Nanobody variants against a Bacillus FtsK gamma domain-containing protein

Target, a Bacillus FtsK gamma domain-containing protein (possibly one domain of it): MKKSLTYEEVRDWVMSNPFGDRTMSPIAIKYRYMISYMDAAKFLERLEQDGIVSQWDEVVGSPRTILKTSQSSGNV

Starting nanobody, numbered sequentially along the chain: QVQLVETGGGLVQPGGSLKLSCAASGSIFRFYVMGWYRQAPGKQRELVATMLKNEPLTSEDSVKGRFTISRDNAKNTVYLQMNSLKPEDTAVYYCNAAQDRGGEVEYWGQGTQVTVSS

Here is the predicted structure of the unmutated complex.
Amino acid sequence: MKKSLTYEEVRDWVMSNPFGDRTMSPIAIKYRYMISYMDAAKFLERLEQDGIVSQWDEVVGSPRTILKTSQSSGNV
Amino acid sequence: QVQLVETGGGLVQPGGSLKLSCAASGSIFRFYVMGWYRQAPGKQRELVATMLKNEPLTSEDSVKGRFTISRDNAKNTVYLQMNSLKPEDTAVYYCNAAQDRGGEVEYWGQGTQVTVSS
């Protein structure tokens, strides 16, 4: 039985800073998990509410800044 | 407009390898989700693999471990390395570029035929 996609899975991927530049966009989530654009945008809204990504700048498709990461790379 | 040109298709025996190339126009290529799709006769077009920037995003389960998407920024080109080819990989392979800035924008190549036959 296949597992459905959870917020925790998306959150963990986003917090891993997958592109190395602290950006995350709806299209990246859409194609990472093969979900609708609307569902990808909803994940970003939850991530914003949780303080993990920056507030939406009201431009459709614009990337968010990742504010919290799971990595210890912040040492330097 | 973005233009995509696929090359590298051909006839190959089962177990063989091919490397597909997709040359993209435009200096904004790296801001698109680049992807490979395929369509076999009588079947729906299916996603094979995608990437954004230097990060692979997803690939179809049946090709995992056998196909690798990559790119060369200097050549503005995306590749699909196909190993351990099987007859069921026979299809027309299409390059796709997708961006969502003020509405979804997609571009498709003309496709390149891959035939795996003994």
């Amino acid at each position: 039985m296949k597992k459905s996609l959870t917020y925790e899975e998306v959150r963990d991927w986003v917090m891993s800073n997958p592109f190395g530049d602290r950006t995350m966009s709806p299209i990246a989530i859409k194609y990472r998990y093969m979900i609708s654009y609307m569902d990808a945008a909803k994940f970003l809204e939850r991530l914003e509410q949780d303080g993990i990504v920056s507030q939406w700048d009201e431009v459709v498709g614009s990337p968010r800044t990742i504010l919290k990461t799971s990595q210890s790379s912040g040492n330097v | 407009q973005v233009q995509l040109v696929e090359t590298g298709g051909g006839l190959v025996q089962p177990g063989g390898s091919l490397k597909l190339s997709c040359a993209a126009s435009g200096s904004i290529f790296r801001f698109y989700v680049m992807g490979w799709y395929r369509q076999a006769p009588g079947k729906q077009r299916e996603l094979v693999a995608t990437m954004l920037k230097n990060e692979p995003l997803t690939s179809e389960d049946s090709v995992k471990g056998r196909f690798t998407i990559s790119r060369d920024n200097a050549k503005n080109t995306v590749y699909l390395q196909m190993n351990s080819l099987k007859p069921e990989d026979t299809a027309v392979y299409y390059c796709n570029a997708a961006q969502d800035r003020g509405g979804e924008v997609e571009y498709w190549g003309q496709g390149t035929q891959v035939t795996v036959s003994s």

All structures and effects came from computed models and their interface scores, not from experiments.

L57T replaced a CDR2 leucine that rested against target W13, F19, Y31 and R32. The swap was predicted to impair binding severely, and the starting design remained the baseline. The complex could not be modelled reliably; the shorter, more polar threonine probably covered this largely aromatic patch poorly.

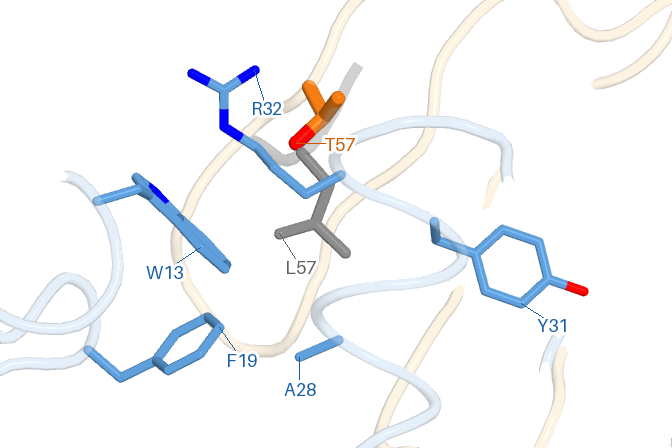
L57T overlaid on the earlier pose near target W13, F19, Y31 and R32, with the old side chain gray, the new one orange and target residues blue. Only one of the repeated predictions is pictured each time, with dashes for its possible hydrogen bonds; the text goes by what most predictions agree on, which may be fewer bonds.

T50P+E55R+L57D+D100Y changed L57 along with T50, which grazed target Y31, E55, which lay against target F19, and D100, which hydrogen-bonded to target Y37. By the score, this variant was far inferior. No dependable pose emerged. A charge in the leucine's nonpolar site was one plausible cause among several.

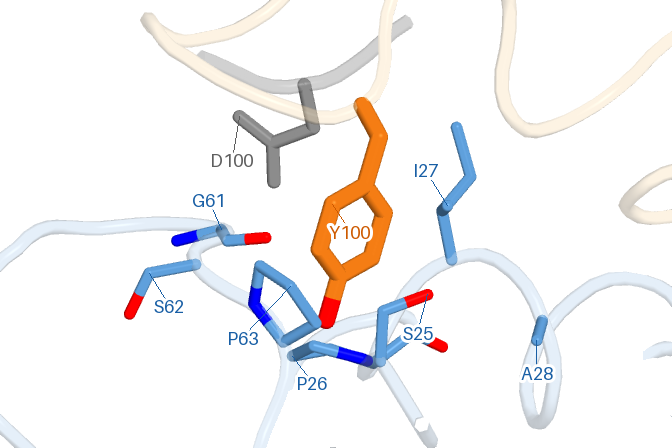
D100Y overlaid on the earlier pose near target S25, P26, I27 and G61.

L57Y+T58I altered the same leucine and its neighbor, which touched target M34. The pair proved much inferior by the score. The nanobody shifted, leaving Y57 against only target R32 and I58 without a lasting contact, while binder L52 traded target A28 for R32. The tyrosine may have been too bulky for the site.

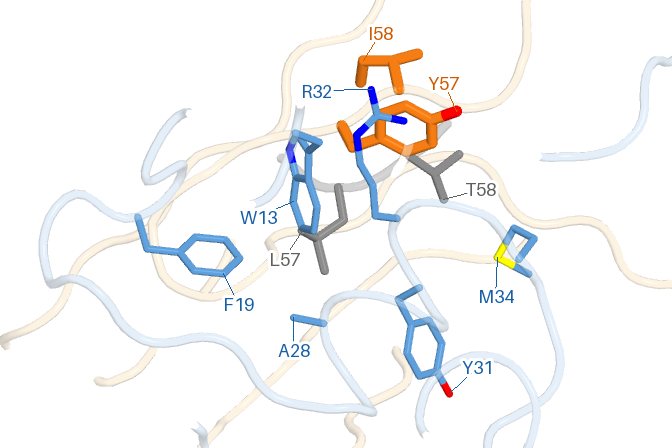
L57Y+T58I near target W13, F19, Y31, R32 and M34.

V33S+L57R+A98W+R101Y combined another L57 swap with changes to CDR1's V33, against target I27 and Y31, and CDR3's A98, against Y31, and R101, at the edge of target V60. A large impairment of binding was predicted. With no trustworthy pose, lost nonpolar contact and crowding by tryptophan were only possible explanations.

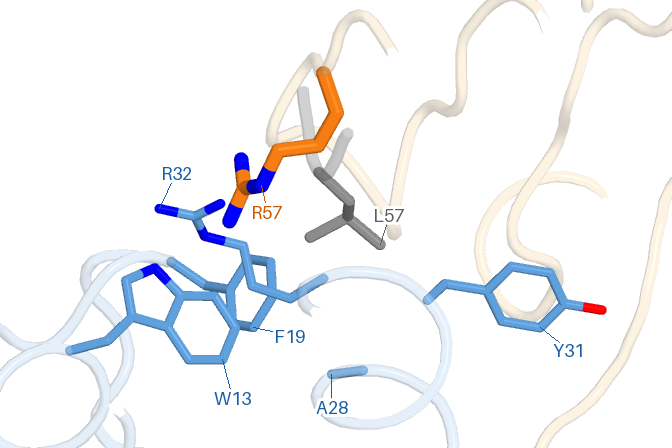
L57R overlaid on the earlier pose near target W13, F19, Y31 and R32.

L57V+T58S shortened the side chains facing the target's aromatic patch and M34. This variant was far inferior by the score, and its placement was uncertain. Valine is still nonpolar, so leucine's reach may have mattered too, although the serine could have contributed.

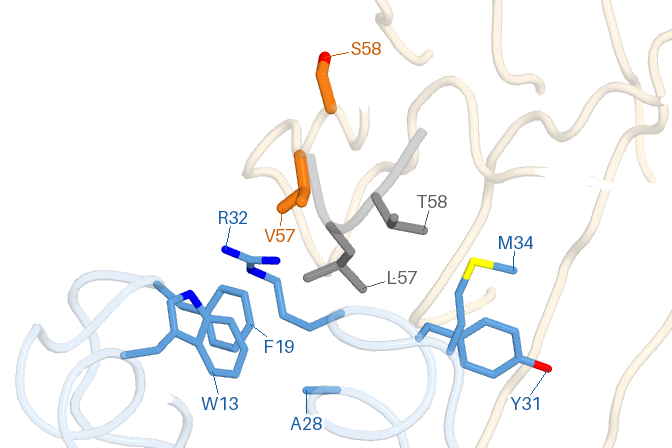
L57V+T58S near target W13, F19, Y31, R32 and M34.

E55G removed the CDR2 side chain lying against target F19. Predicted binding was strongly impaired. The pose moved and G55 only brushed F19. Binder N54 picked up target F19 and T23, but binder K53 lost F19 and its salt bridge to target D21, and binder V33 left target Y31. Less packing and a more flexible loop probably unsettled CDR2.

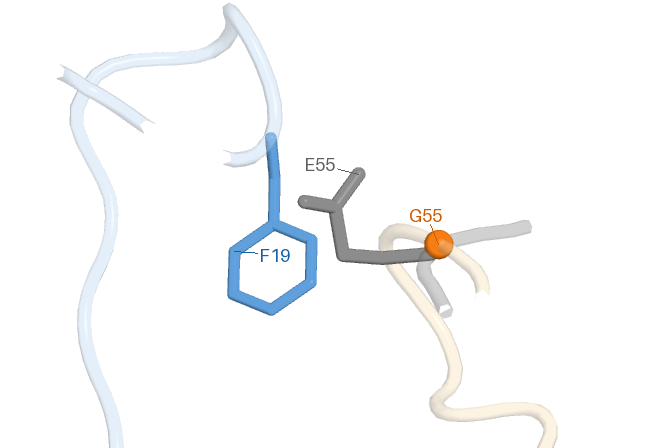
E55G beside target F19, with the old binder overlaid on the new pose.

E104I exchanged a CDR3 glutamate that formed a salt bridge with target K30. The swap was predicted to improve binding and became the baseline. I104 nestled against target I27, K30, Y31 and Y37. Covering these nonpolar surfaces, presumably including the lysine's carbon chain, appeared to be worth more than the charge pair.

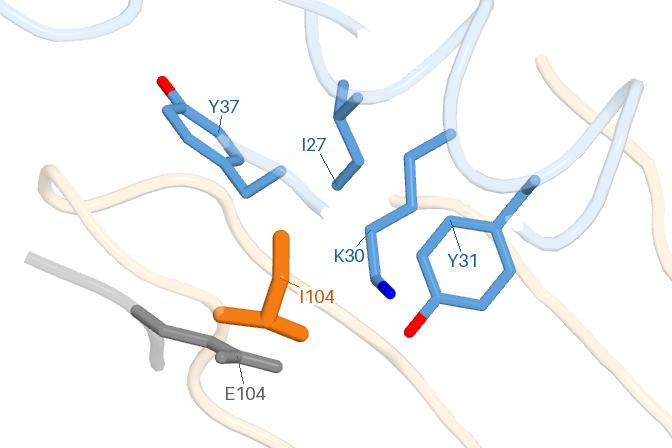
E104I among target I27, K30, Y31 and Y37.

L52K+A98P replaced the CDR2 leucine touching target F19 and A28 and the alanine against target Y31. The result was greatly inferior to the new baseline by the score. No reliable complex was obtained. Either a charge at a nonpolar contact or proline's constraint on the CDR3 backbone could have been responsible.

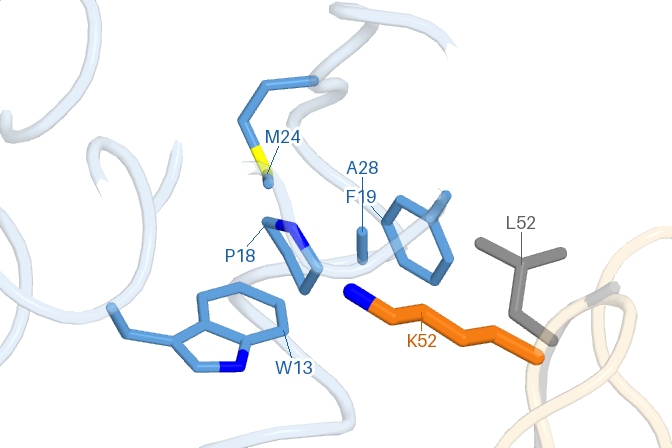
L52K overlaid on the earlier pose near target W13, P18, F19 and A28.

L52N+L57D+D100T+R101K changed both CDR2 leucines around target F19, together with D100, now against target I27 and Y37, and R101, near target V60. Together they were predicted to impair binding heavily. The pose was unresolved; making two nonpolar contacts polar seemed costly, but no swap was isolated.

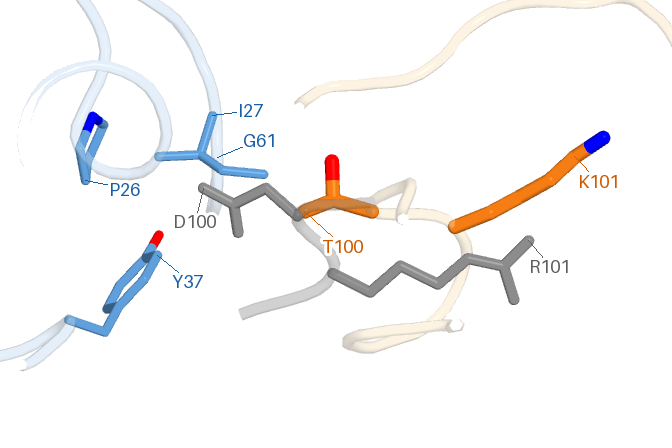
D100T+R101K overlaid on the earlier pose near target P26, I27, Y37 and G61.

D100L changed only the aspartate that touched target I27 and hydrogen-bonded to target Y37. By the score it was far inferior, and the model found no convincing pose. Leucine cannot make that bond. Since the variants carrying tyrosine or threonine here had also fared badly, aspartate's particular shape and charge may have been needed.

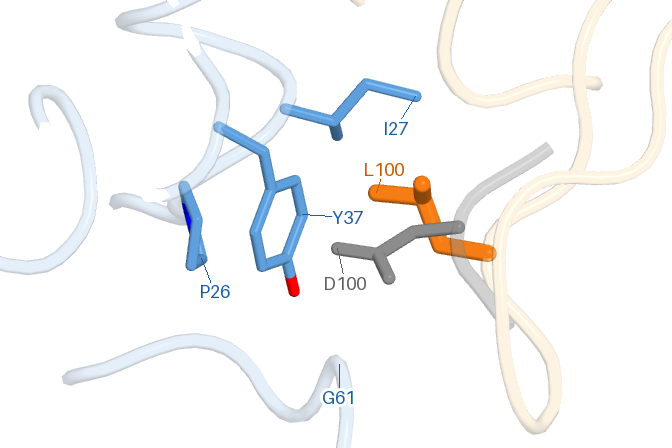
D100L overlaid on the earlier pose near target P26, I27, Y37 and G61.

E55Y+G103F replaced the glutamate then lying against target P18 and F19, and a CDR3 glycine with no stable contact. The pair was superior by the score and was carried forward. Y55 kept both contacts and reached target W13, packing against it and forming a hydrogen bond, whereas F103 merely skimmed target Y37. Binder L57 gained a backbone hydrogen bond to target R32, and binder I104 lost target Y31. The contacts suggested tyrosine as the larger contributor, but neither swap was tested alone.

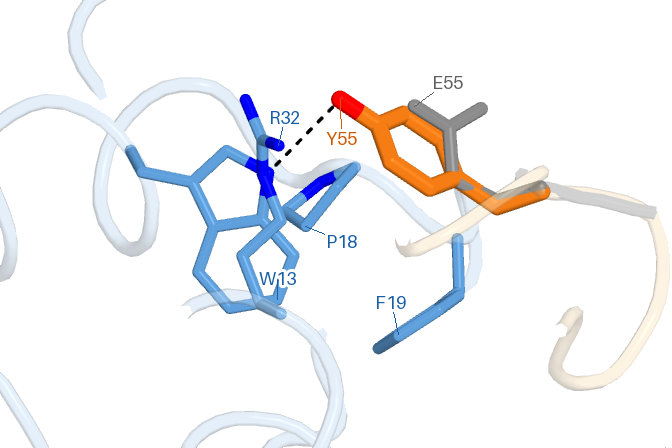
E55Y near target W13, P18, F19 and R32.

R30M+Y55H changed a CDR1 arginine with no persistent contact and the tyrosine spanning target W13, P18 and F19. Binding was predicted to be impaired. M30 also stayed clear of the target, while H55 kept F19 and hydrogen-bonded to the P18 backbone but lost W13. The smaller ring probably lacked the reach.

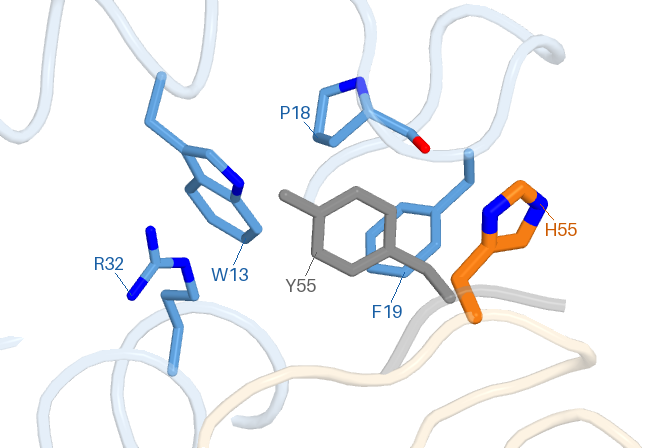
Y55H near target W13, P18, F19 and R32.

K53R swapped the CDR2 lysine that touched target F19, paired with target D21 and hydrogen-bonded to target T23. Predicted binding was essentially unchanged, so the baseline stood. Arginine preserved all three interactions, suggesting that either long, positive side chain served. New links from binder R30 to target D21 and from binder D100 to the target I27 backbone brought no evident benefit.

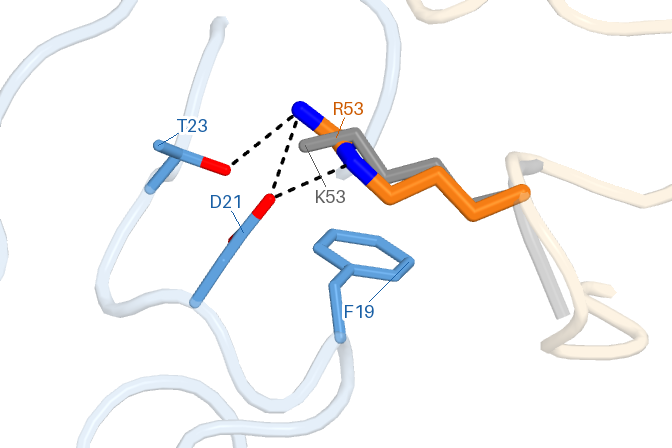
K53R beside target F19, D21 and T23.

T58N+E106R replaced the threonine against target M34 and a CDR3 glutamate by then only grazing target Y31. The variant was comparable by the score and was not kept. N58 gave up M34 for hydrogen bonds to the backbone of target Y31 and R32, and R106 hydrogen-bonded to Y31. Gains and losses may have cancelled.

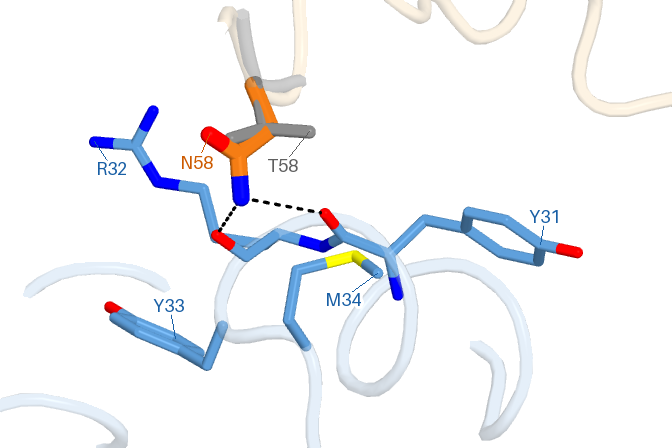
T58N near target Y31, R32, Y33 and M34.

V33K+L52W altered the valine against target I27 and Y31 and the leucine against target F19 and A28. The predicted impairment of binding was large. No credible pose was found, perhaps because these snug nonpolar sites had little room for a charge or a bulky ring.

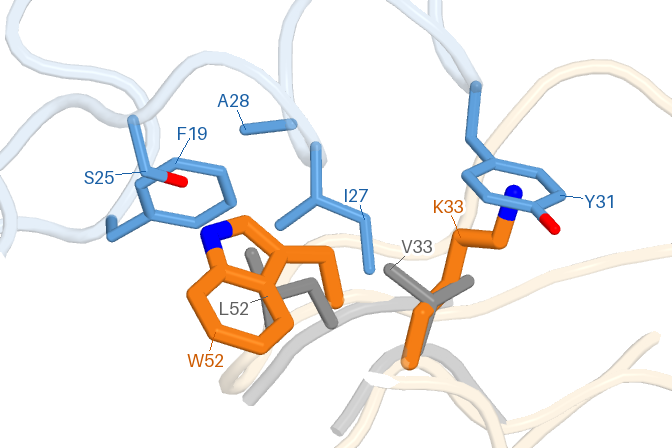
V33K+L52W overlaid on the earlier pose near target F19, I27, A28 and Y31.

Y55D+G102S replaced the tyrosine on target W13, P18 and F19 and a CDR3 glycine lightly touching target Y37 and V60. This pair was far inferior by the score and could not be placed with confidence. Aspartate was probably too short to cover the rings, though losing glycine's flexibility may also have hurt.

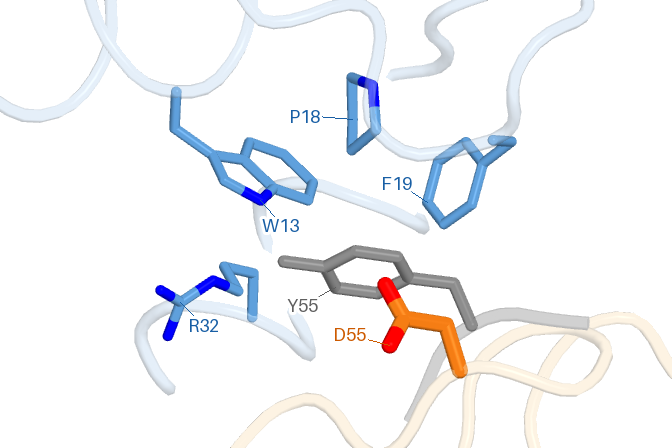
Y55D near target W13, P18, F19 and R32.

R30S+L52I+K53R+T58I changed the non-contacting arginine, the leucine on target F19 and A28, the lysine paired with target D21, and the threonine on target M34. The combination was predicted to improve binding and became the baseline. I52 added target Y31 and R32 to its contacts, while binder L57 withdrew from target W13, F19 and Y31. R53 kept the lysine's partners, and neither S30 nor I58 held a contact. Binder Y32 gained target I27 and A28, and binder I104 regained target Y31. K53R alone had been neutral, so repacking around I52 was a plausible but unproven source of the gain.

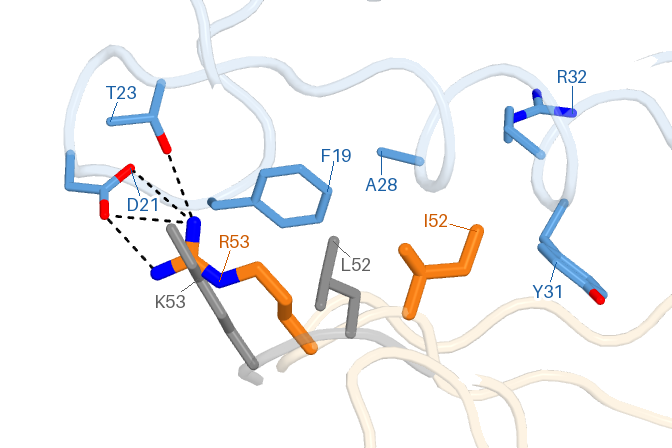
L52I and K53R near target F19, D21, T23, A28, Y31 and R32.

That variant was the best overall, far superior to the start by the score and with a confidently modelled interface. It carried R30S+L52I+K53R+E55Y+T58I+G103F+E104I.

Final nanobody: QVQLVETGGGLVQPGGSLKLSCAASGSIFSFYVMGWYRQAPGKQRELVATMIRNYPLISEDSVKGRFTISRDNAKNTVYLQMNSLKPEDTAVYYCNAAQDRGFIVEYWGQGTQVTVSS

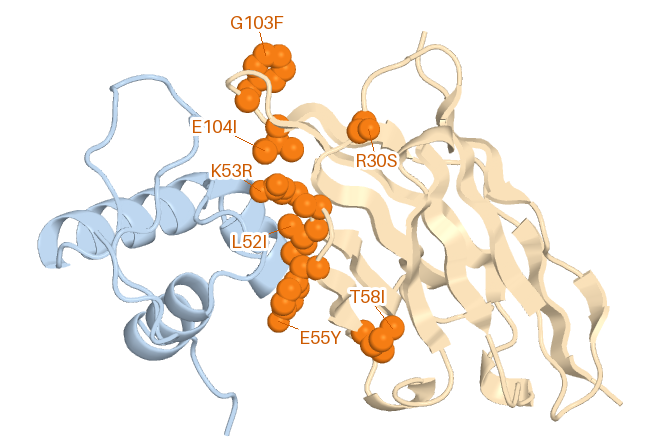
The final complex, with the target pale blue, the binder pale orange and side chains differing from the start as orange spheres.

The predictions favored nonpolar cover for the target's helical I27, A28 and Y31, supplied by binder Y32, V33, I52, A98 and I104, with framework L47 against target M34. At binder position 104, isoleucine was preferred to a salt bridge. Position 52 suited leucine or isoleucine, and position 55 suited tyrosine, long enough to span target W13, P18 and F19. The favored polar anchors were lysine or arginine at binder position 53, facing target D21 and T23, and aspartate at 100, bonded to target Y37; binder E106 also bonded to target Y31.

The predictions argued against replacing binder D100 or L57: every variant that did so fared far worse, even though L57 finally touched only target R32. They also disfavored very short side chains at binder position 55 and, on evidence from combined swaps only, polar or bulky ones at 33 and 52 and tryptophan or proline at 98. Binder positions 30 and 58 seemed more tolerant, and extra hydrogen bonds alone did not reliably improve predicted binding.